# Side-chain changes in a minibinder against a Neisseriaceae DUF3108 protein

The binder covered a patch of strands and loops on a DUF3108 domain-containing protein from Neisseriaceae, where aliphatic side chains and tyrosines lay alongside polar and basic groups.

Target sequence: MKPYLRALSLNLTIAAFASPVFISSAHAANLPQSASLQYAGHYNGLTLPATMTFTRNGKGYKVVSTIKVPLYHIRFESGGSISGNTIRPSYYKDVRGGKTYAEAKFRGNQVTYGKTGELQTETVGGNISDLFTLAWQLAANDAKLPARLSITNGKKIYPVSGMSKIGSGSYTLNGKATPVEKYRVQRGDDTVTYSFATALGNIPAQISYTDDGKTYDLKLTSVSINGKPVKP

Starting sequence of the 87-residue minibinder: SERNETVRRLFMRLFAMLDQNDPDKIKEYLDEMEKDIKAVLSEETFQELKALMEKVKEAKTPEELRKALLEMARRLSTADQQEFKNQ

This is the structural model for those sequences.
Amino acid sequence: MKPYLRALSLNLTIAAFASPVFISSAHAANLPQSASLQYAGHYNGLTLPATMTFTRNGKGYKVVSTIKVPLYHIRFESGGSISGNTIRPSYYKDVRGGKTYAEAKFRGNQVTYGKTGELQTETVGGNISDLFTLAWQLAANDAKLPARLSITNGKKIYPVSGMSKIGSGSYTLNGKATPVEKYRVQRGDDTVTYSFATALGNIPAQISYTDDGKTYDLKLTSVSINGKPVKP
Amino acid sequence: SERNETVRRLFMRLFAMLDQNDPDKIKEYLDEMEKDIKAVLSEETFQELKALMEKVKEAKTPEELRKALLEMARRLSTADQQEFKNQ
Repeated sequence: MKPYLRALSLNLTIAAFASPVFISSAHAANLPQSASLQYAGHYNGLTLPATMTFTRNGKGYKVVSTIKVPLYHIRFESGGSISGNTIRPSYYKDVRGGKTYAEAKFRGNQVTYGKTGELQTETVGGNISDLFTLAWQLAANDAKLPARLSITNGKKIYPVSGMSKIGSGSYTLNGKATPVEKYRVQRGDDTVTYSFATALGNIPAQISYTDDGKTYDLKLTSVSINGKPVKP
Repeated sequence: SERNETVRRLFMRLFAMLDQNDPDKIKEYLDEMEKDIKAVLSEETFQELKALMEKVKEAKTPEELRKALLEMARRLSTADQQEFKNQ
């Protein structure tokens, strides 16, 4: 059994850097072939280790995010296609303890989604994604929100009403500062905040969101890009 | 194994309960969890968790309920690291 529930209690250290990223000429367009990210997760009052992997192969991609609860991993998976700077999921799954808990499948302008045994089909005008694919979409597209976007967690579909840049700042990774750009996405009655580490391949360093007044947060603790560890 | 299934069920209910706002549903989850906690944790840890579960059941306001629930959940998660790790 993997014994990993002591990743963090507080590593919130704020240092401000003005960060024009001069040398990142391709910063918005370059997705890696693979990225493996480790996070300290704050999940509705609990601190748990989490991971996210992004992989691509040709025009296909997959994002897997896992909350590492001993013997009961909570796994969020999505995959689909990449065309230019656009990432389009074809499915999303919420898998708990090895069993599908909720899912969504996208076909044209229809989505079939819900908890296992409670699937329904809905017509969605515009684009649909999930919050993990959206992180990589924003990283790939210079933080430009897809038009007429909705986001699913497999159980519900939330319209996205907008996005704003909320700041530039610094994120401390293992005692060393790295610049981040922060964005807030309004989805339904809640928000998602993304921080991207612009000097580390524009990967998501923080993801924070609120569901029904409960706050969830992922804070990067390590990253490998294309199989190689990356440090500030 | 039967122990691993019990631990999986315990955490499945914990996360379902953390997403729940209905006090009656939370109480139902706690009642179901008590047997499983007793089966996989030491008697000392079980008694600590049982006391915290009683605080959850006795909460009179939504704020008291959430505070008690999070305290119980943190203790259970800590027990998992210490006791489940040795298995």

Every structure and outcome described here was computed, and none rests on a binding measurement.

In the starting model, binder helix 1 supplied most of the interface. Its Asn4, Val7 and Arg8 met target Leu71, while its Phe11, Met12 and Phe15 gathered around target Tyr72. From helix 4, binder Ala73 and Asp80 touched target Leu46 and Pro70, respectively. Each step changed the reference, meaning the best binder so far, and was judged against it.

## Step 1: Phe15 to Met

Changing Phe15 to Met in helix 1 gave a predicted loss. The ring had rested among target Leu46, Leu48, Val69, Tyr72 and Ile74, and the variant could not be placed reliably. A flexible chain probably filled this hydrophobic site less well than a broad ring.

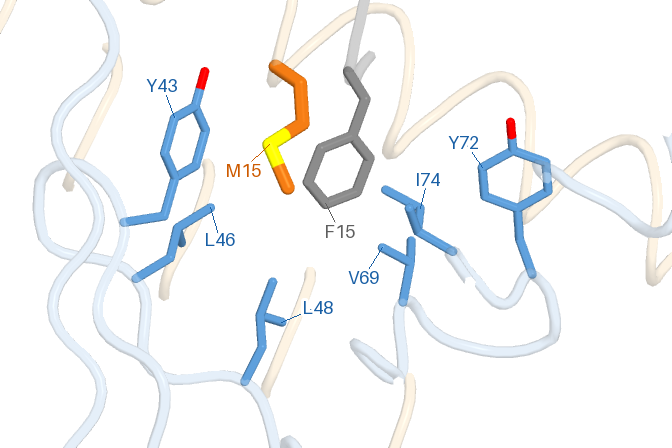
Binder Phe15 to Met, with the old side chain gray, the new one orange and target residues, including Leu46, Val69 and Tyr72, blue. In every panel, a dashed line is a polar contact in that particular model; some don't hold up in repeat predictions, and the text doesn't count them.

## Step 2: Met12 to Val and Lys85 to Trp

Together, Met12 to Val and Lys85 to Trp were predicted to be deleterious. Met12 in helix 1 had lain against target Tyr72, whereas loop residue Lys85 had no lasting partner. No dependable binding geometry emerged, and neither change could be blamed alone.

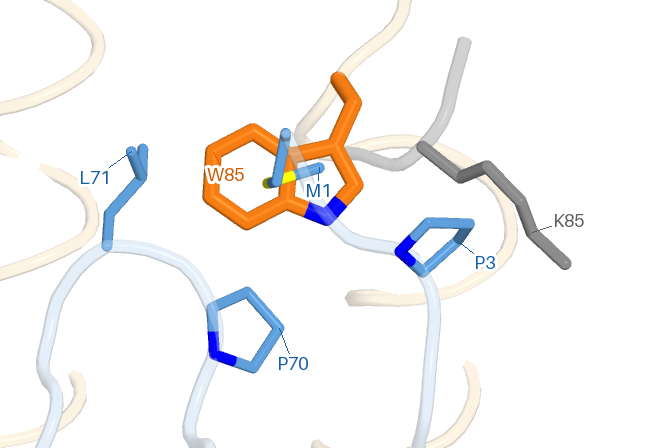
Binder Lys85 to Trp, overlaid on the earlier pose, with target Met1, Pro3, Pro70 and Leu71.

## Step 3: Phe84 to Ile

Predicted affinity decreased when Phe84 was changed to Ile. This loop residue had made no persistent contact with the target, and the variant's placement was uncertain, so the contacts did not explain the loss.

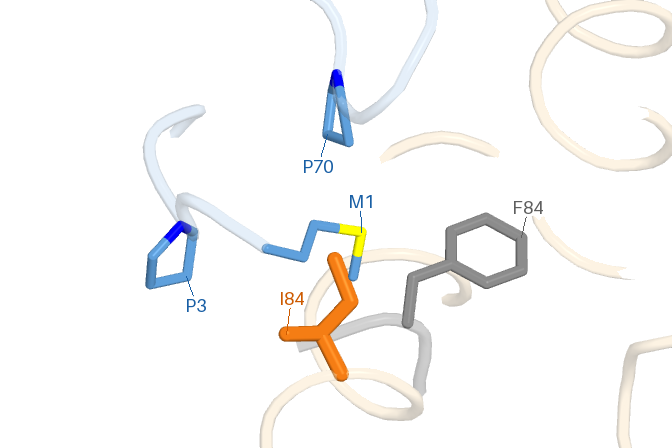
Binder Phe84 to Ile, overlaid on the earlier pose, with target Met1, Pro3 and Pro70.

## Step 4: Gln20 to Arg and Gln81 to Tyr

The pairing of Gln20 to Arg with Gln81 to Tyr was inferior by the score. Loop residue Gln20 had only grazed target Lys214, and Gln81 in helix 4 had no regular partner. Repulsion between arginine and that lysine was conceivable, but no trustworthy model showed it.

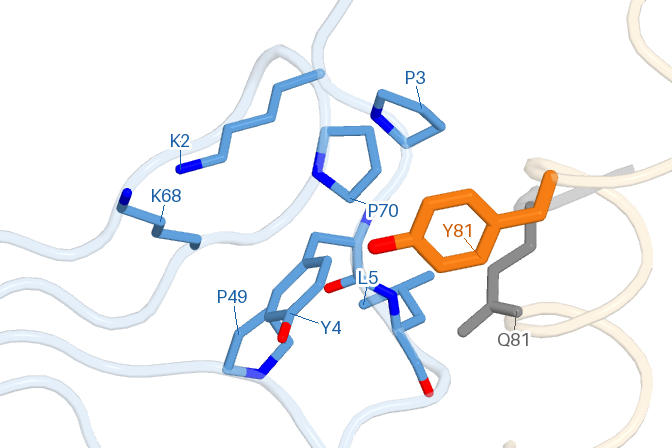
Binder Gln81 to Tyr, overlaid on the earlier pose, with target Tyr4, Pro49, Lys68 and Pro70.

## Step 5: Asp19 to Asn

Asp19 to Asn, in helix 1, was expected to hurt. The aspartate had hydrogen-bonded to target Tyr216 and, through its backbone, to target Lys214. The variant's position was unresolved, but the similar size of the two residues suggested that the negative charge mattered.

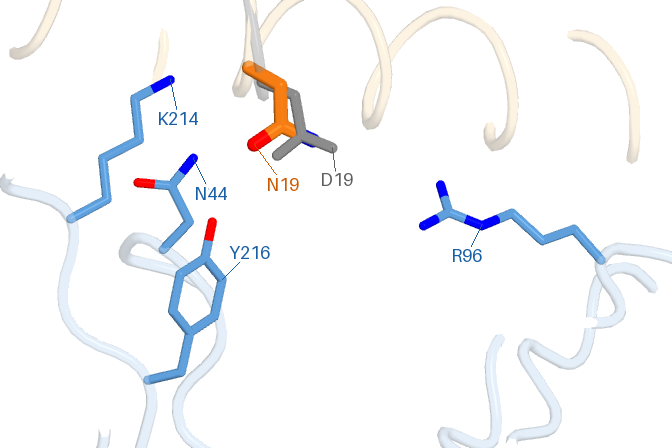
Binder Asp19 to Asn, overlaid on the earlier pose, with target Asn44, Lys214 and Tyr216.

## Step 6: Ser77 to Met

Ser77 to Met, in helix 4, brought a predicted gain. Serine had scarcely reached target Leu46, whereas methionine settled against target Leu48. The longer, nonpolar chain presumably covered hydrophobic surface beyond the reach of a small hydroxyl. This variant replaced the starting design as the reference.

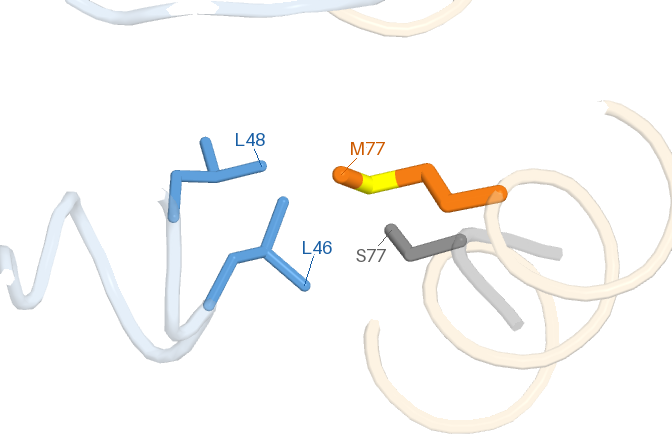
Binder Ser77 to Met, with target Leu46 and Leu48.

## Step 7: Leu70 to Ala and Ala73 to Lys

A large predicted loss followed Leu70 to Ala and Ala73 to Lys. These helix 4 residues had covered target Gly45 and Leu46, respectively, and the variant found no convincing placement. Removing the leucine's bulk, crowding a charge against a nonpolar group, or both may have been responsible.

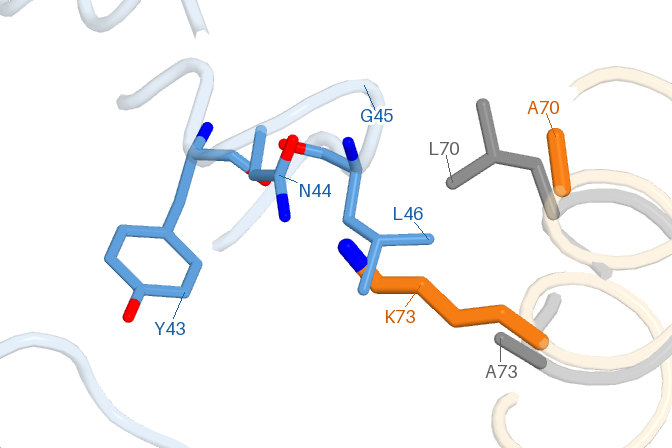
Binder Leu70 to Ala and Ala73 to Lys, overlaid on the earlier pose, with target Gly45 and Leu46.

## Step 8: Phe11 to Gly

With Phe11 changed to Gly in helix 1, predicted affinity increased greatly. The ring had contacted target Val69 and Tyr72, while glycine only brushed target Pro70, Leu71 and Tyr72.

The binder shifted. Its Glu5 formed a salt bridge with target Lys99, and its Arg8 reached target Gly97, although this brought it near the like charge of Lys99. Binder Asn4 left target Leu71, Arg8 lost its hydrogen bond to that residue's backbone, and binder Phe15 left target Leu46. Glycine usually destabilizes helices, so the likely benefit was room for a better overall fit. The variant became the reference.

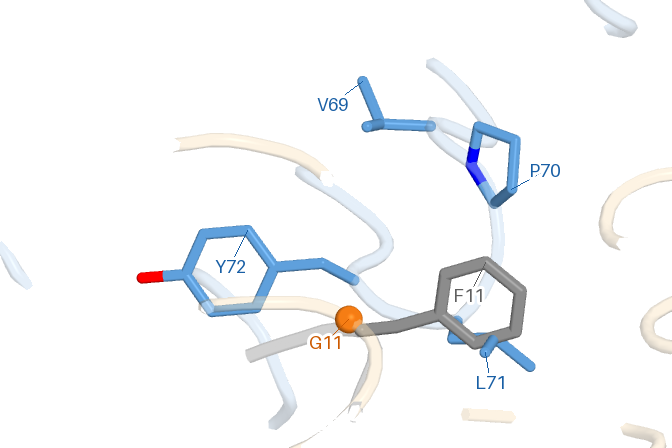
Binder Phe11 to Gly, with target Val69, Pro70, Leu71 and Tyr72.

## Step 9: Arg66 to Ala

Arg66 to Ala, in helix 4, was predicted to be strongly deleterious. Arginine had hydrogen-bonded to both the backbone and side chain of target Asn44, whereas alanine held no contact. Binder Asp19 also lost its packing against target Lys214, and binder Asp80 its bond to target His73. The long hydrogen-bond donor appeared to steady the wider interface.

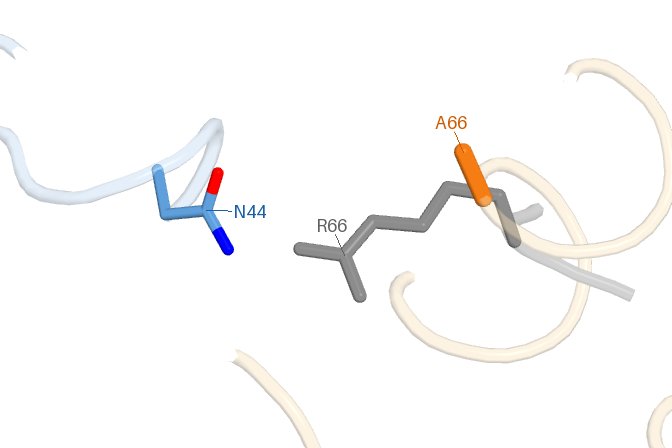
Binder Arg66 to Ala, with target Asn44.

## Step 10: Arg8 to Asp

Predicted affinity decreased sharply with Arg8 to Asp in helix 1. Arginine had lain against target Gly97 and Lys99, bonding to the glycine's backbone; aspartate merely skimmed target Leu71, Tyr72 and Gly97. The salt bridge of binder Glu5 and the bond from binder Asp80 to target His73 also disappeared. Reach and hydrogen bonding seemingly outweighed any relief of charge repulsion.

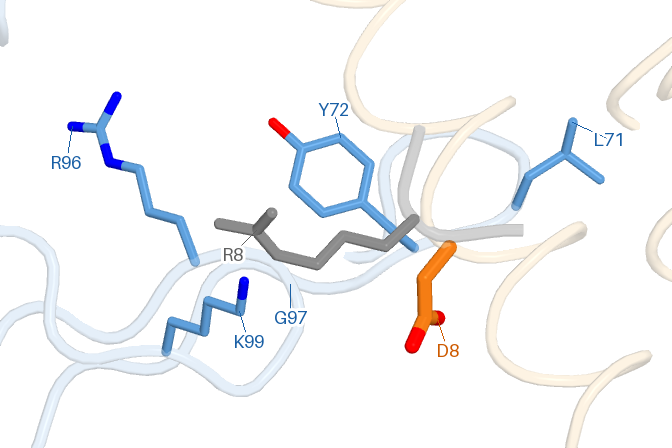
Binder Arg8 to Asp, with target Tyr72, Gly97 and Lys99.

## Step 11: Val7 to Ala and Met12 to Arg

Val7 to Ala and Met12 to Arg, both in helix 1, were jointly predicted to be beneficial. Alanine kept little of valine's contact with target Leu71, while arginine leaned on target Tyr72 as methionine had. Binder Asp19 gained a hydrogen bond to target Tyr43, and binder Met77 reached target Leu46. A cation can pair favorably with an aromatic ring, but neither change was tested alone. Both entered the reference.

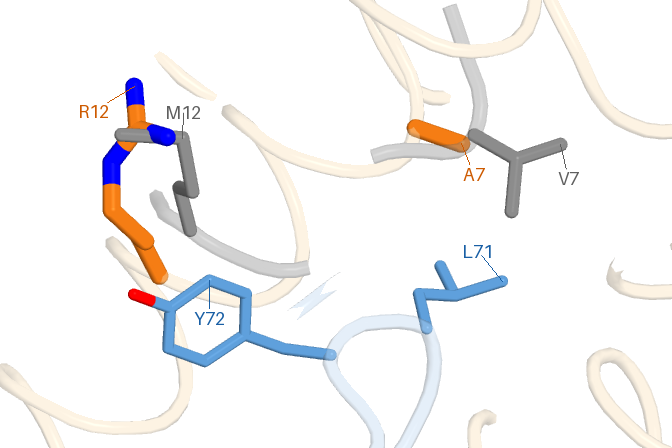
Binder Val7 to Ala and Met12 to Arg, with target Leu71 and Tyr72.

## Step 12: Asp19 to Leu and Met77 to Thr

The variant combining Asp19 to Leu and Met77 to Thr was far inferior by the score. Leucine still touched target Tyr43 and Lys214 and bonded through its backbone to target Asn44, but lacked aspartate's hydrogen bond to the tyrosine and salt bridge to the lysine. Methionine had spanned target Leu46, Leu48 and Pro70; threonine hardly met even the proline. Steps 5 and 6 suggested that both changes could have contributed.

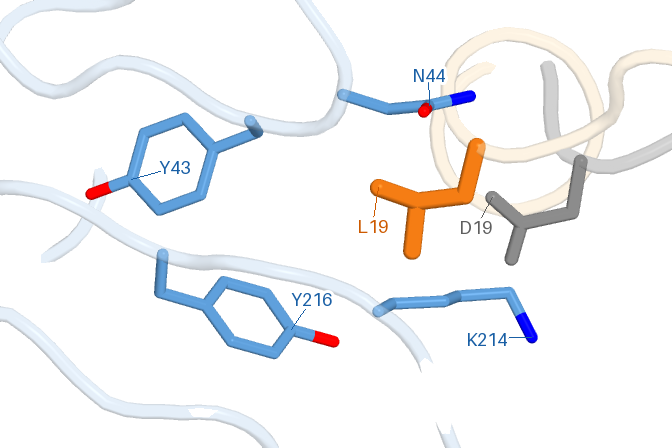
Binder Asp19 to Leu, with target Tyr43, Asn44 and Lys214.

## Step 13: Gly11 to Phe

Changing Gly11 back to Phe produced a large predicted loss. The ring regained target Val69 and Tyr72, but the binder moved, breaking the salt bridge from its Glu5 to target Lys99. Binder Arg8 lost its packing with target Tyr72 and its bond to target Gly97. This mirrored step 8 and supported the inference that bulk here obstructed the better arrangement.

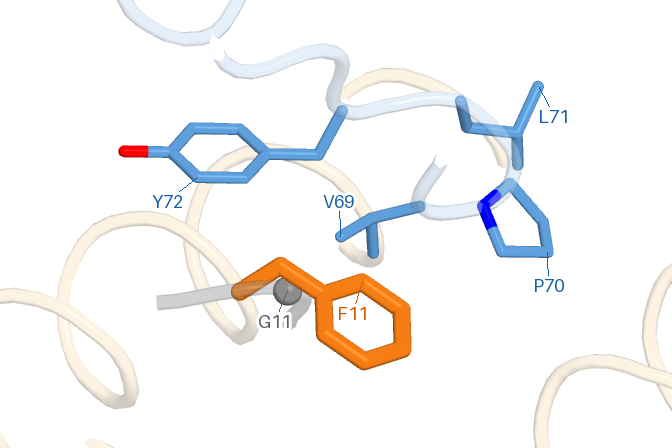
Binder Gly11 to Phe, with target Val69, Pro70, Leu71 and Tyr72.

## Step 14: Glu5 to Tyr

Glu5 to Tyr, in helix 1, was predicted to be neutral. The salt bridge to target Lys99 vanished without replacement, and binder Met77 slipped off target Leu46. The bridge therefore seemed to accompany the favored arrangement while adding little to it. The reference kept Glu5.

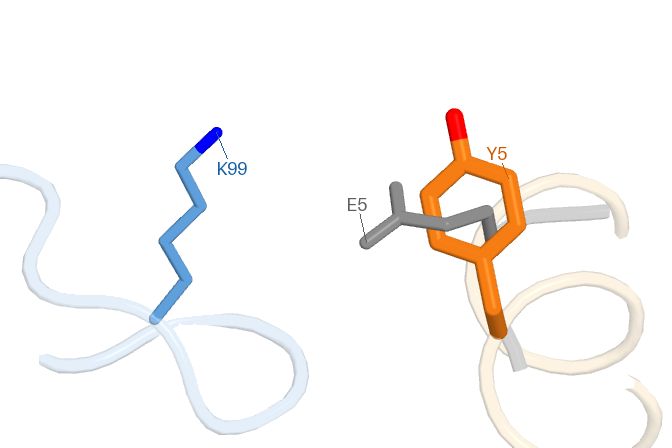
Binder Glu5 to Tyr, with target Lys99.

## Step 15: Asn86 to Asp

Asn86 to Asp left predicted affinity essentially unchanged. The loop asparagine had made glancing contact with target His73, and aspartate had no stable partner, consistent with a peripheral position. The change was not carried forward.

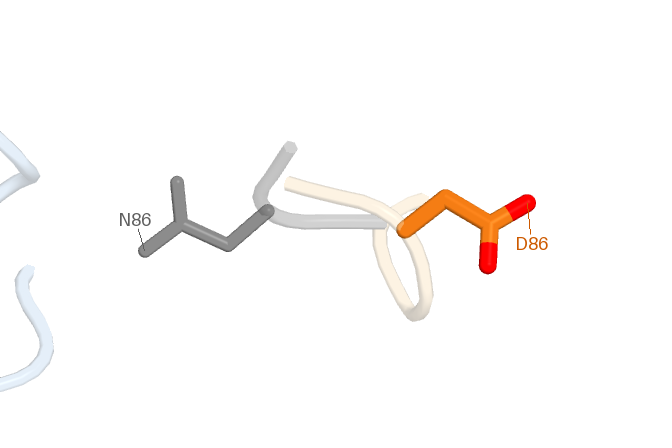
Binder Asn86 to Asp, with the old binder overlaid on the new pose and no target residue near enough to draw.

## Step 16: Gly11 to Phe and Phe15 to Leu

Gly11 to Phe with Phe15 to Leu was expected to hurt considerably. The new ring pressed against target Val69 and Pro70, and binder Arg8 again lost its bond to target Gly97. Leu15 retained target Tyr43, Val69, Tyr72 and Ile74 but missed Lys214 and Tyr216. A smaller neighbor thus failed to compensate for Phe11, though its own cost was not isolated.

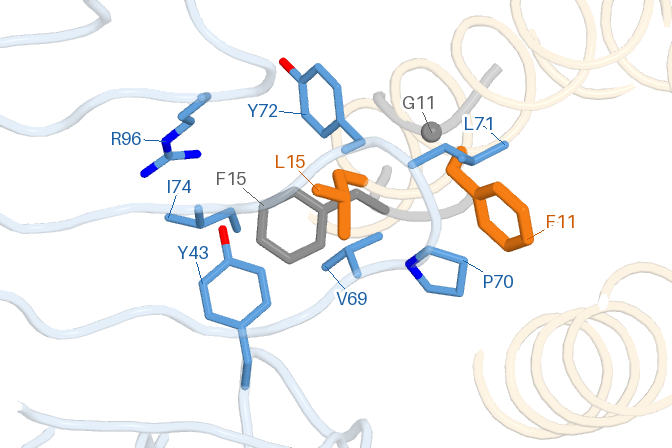
Binder Gly11 to Phe and Phe15 to Leu, with target Tyr43, Val69, Pro70, Tyr72 and Ile74.

## Step 17: Asp80 to Asn

Asp80 to Asn, in helix 4, caused a steep decrease in predicted affinity. Aspartate had nestled against target Pro70, Leu71 and His73, hydrogen-bonding to the leucine's backbone and to the histidine. Asparagine maintained none of this, and binder Arg12 and Phe15 lost target Tyr72 and Ile74, respectively. The target loop probably favored a charged acceptor, and new leucine contacts elsewhere did not make up for it.

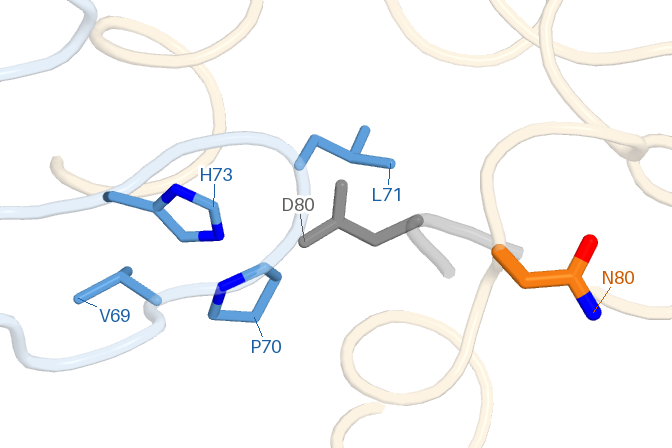
Binder Asp80 to Asn, with target Pro70, Leu71 and His73.

## Step 18: Arg8 to His and Phe84 to Met

Arg8 to His and Phe84 to Met together gave a predicted loss. Histidine preserved the contacts with target Tyr72 and Gly97, including the hydrogen bond, but no longer reached target Lys99. Binder residue 84 traded target Leu71 for His73, while binder Phe15 and Met77 lost target Ile74 and Leu46, respectively. Either change could have carried the cost.

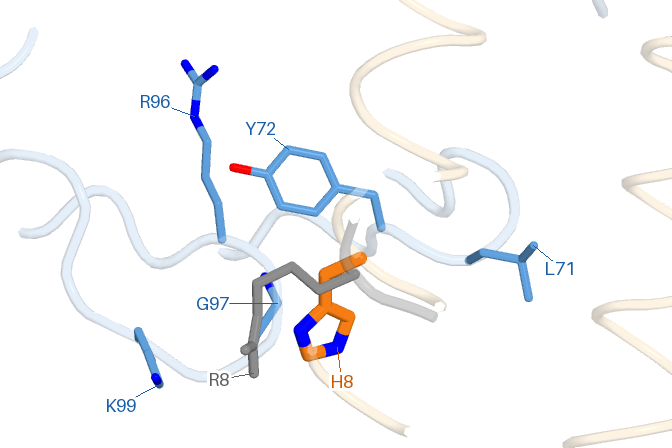
Binder Arg8 to His, with target Tyr72, Gly97 and Lys99.

## The final design and what the target favors

The best design was that of step 11, carrying Val7 to Ala, Phe11 to Gly, Met12 to Arg and Ser77 to Met. It was far superior to the start by the score, and its interface was modelled with confidence.

Final sequence: SERNETARRLGRRLFAMLDQNDPDKIKEYLDEMEKDIKAVLSEETFQELKALMEKVKEAKTPEELRKALLEMARRLMTADQQEFKNQ

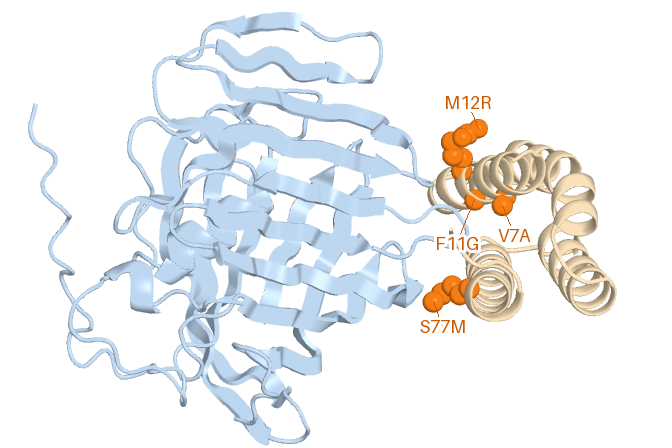
The final complex, with the target pale blue, the binder pale orange and side chains that differ from the start as orange spheres.

On binder helix 1, the predictions favored an aromatic ring at position 15, seated among target Tyr43, Val69, Tyr72 and Ile74, and a carboxylate at 19 beside target Tyr43, Asn44 and Lys214. They preferred glycine to phenylalanine at 11, and a long donor, arginine, at 8 to reach target Gly97. Binder Ala7 and Arg12 were supported only as a pair.

On helix 4, they favored arginine at 66 for target Asn44, a long nonpolar chain at 77 for target Leu46 and Leu48, and aspartate at 80 for target Leu71 and His73. The binder's nonpolar pair Leu70 and Ala73 was best retained, as was its loop residue Phe84, whereas positions 5 and 86 tolerated the changes tried.

The predictions argued against neutralizing binder Asp19 or Asp80, shortening its Arg8 or Arg66, and placing a bulky ring at position 11, where local packing apparently came at the expense of the whole binder's fit.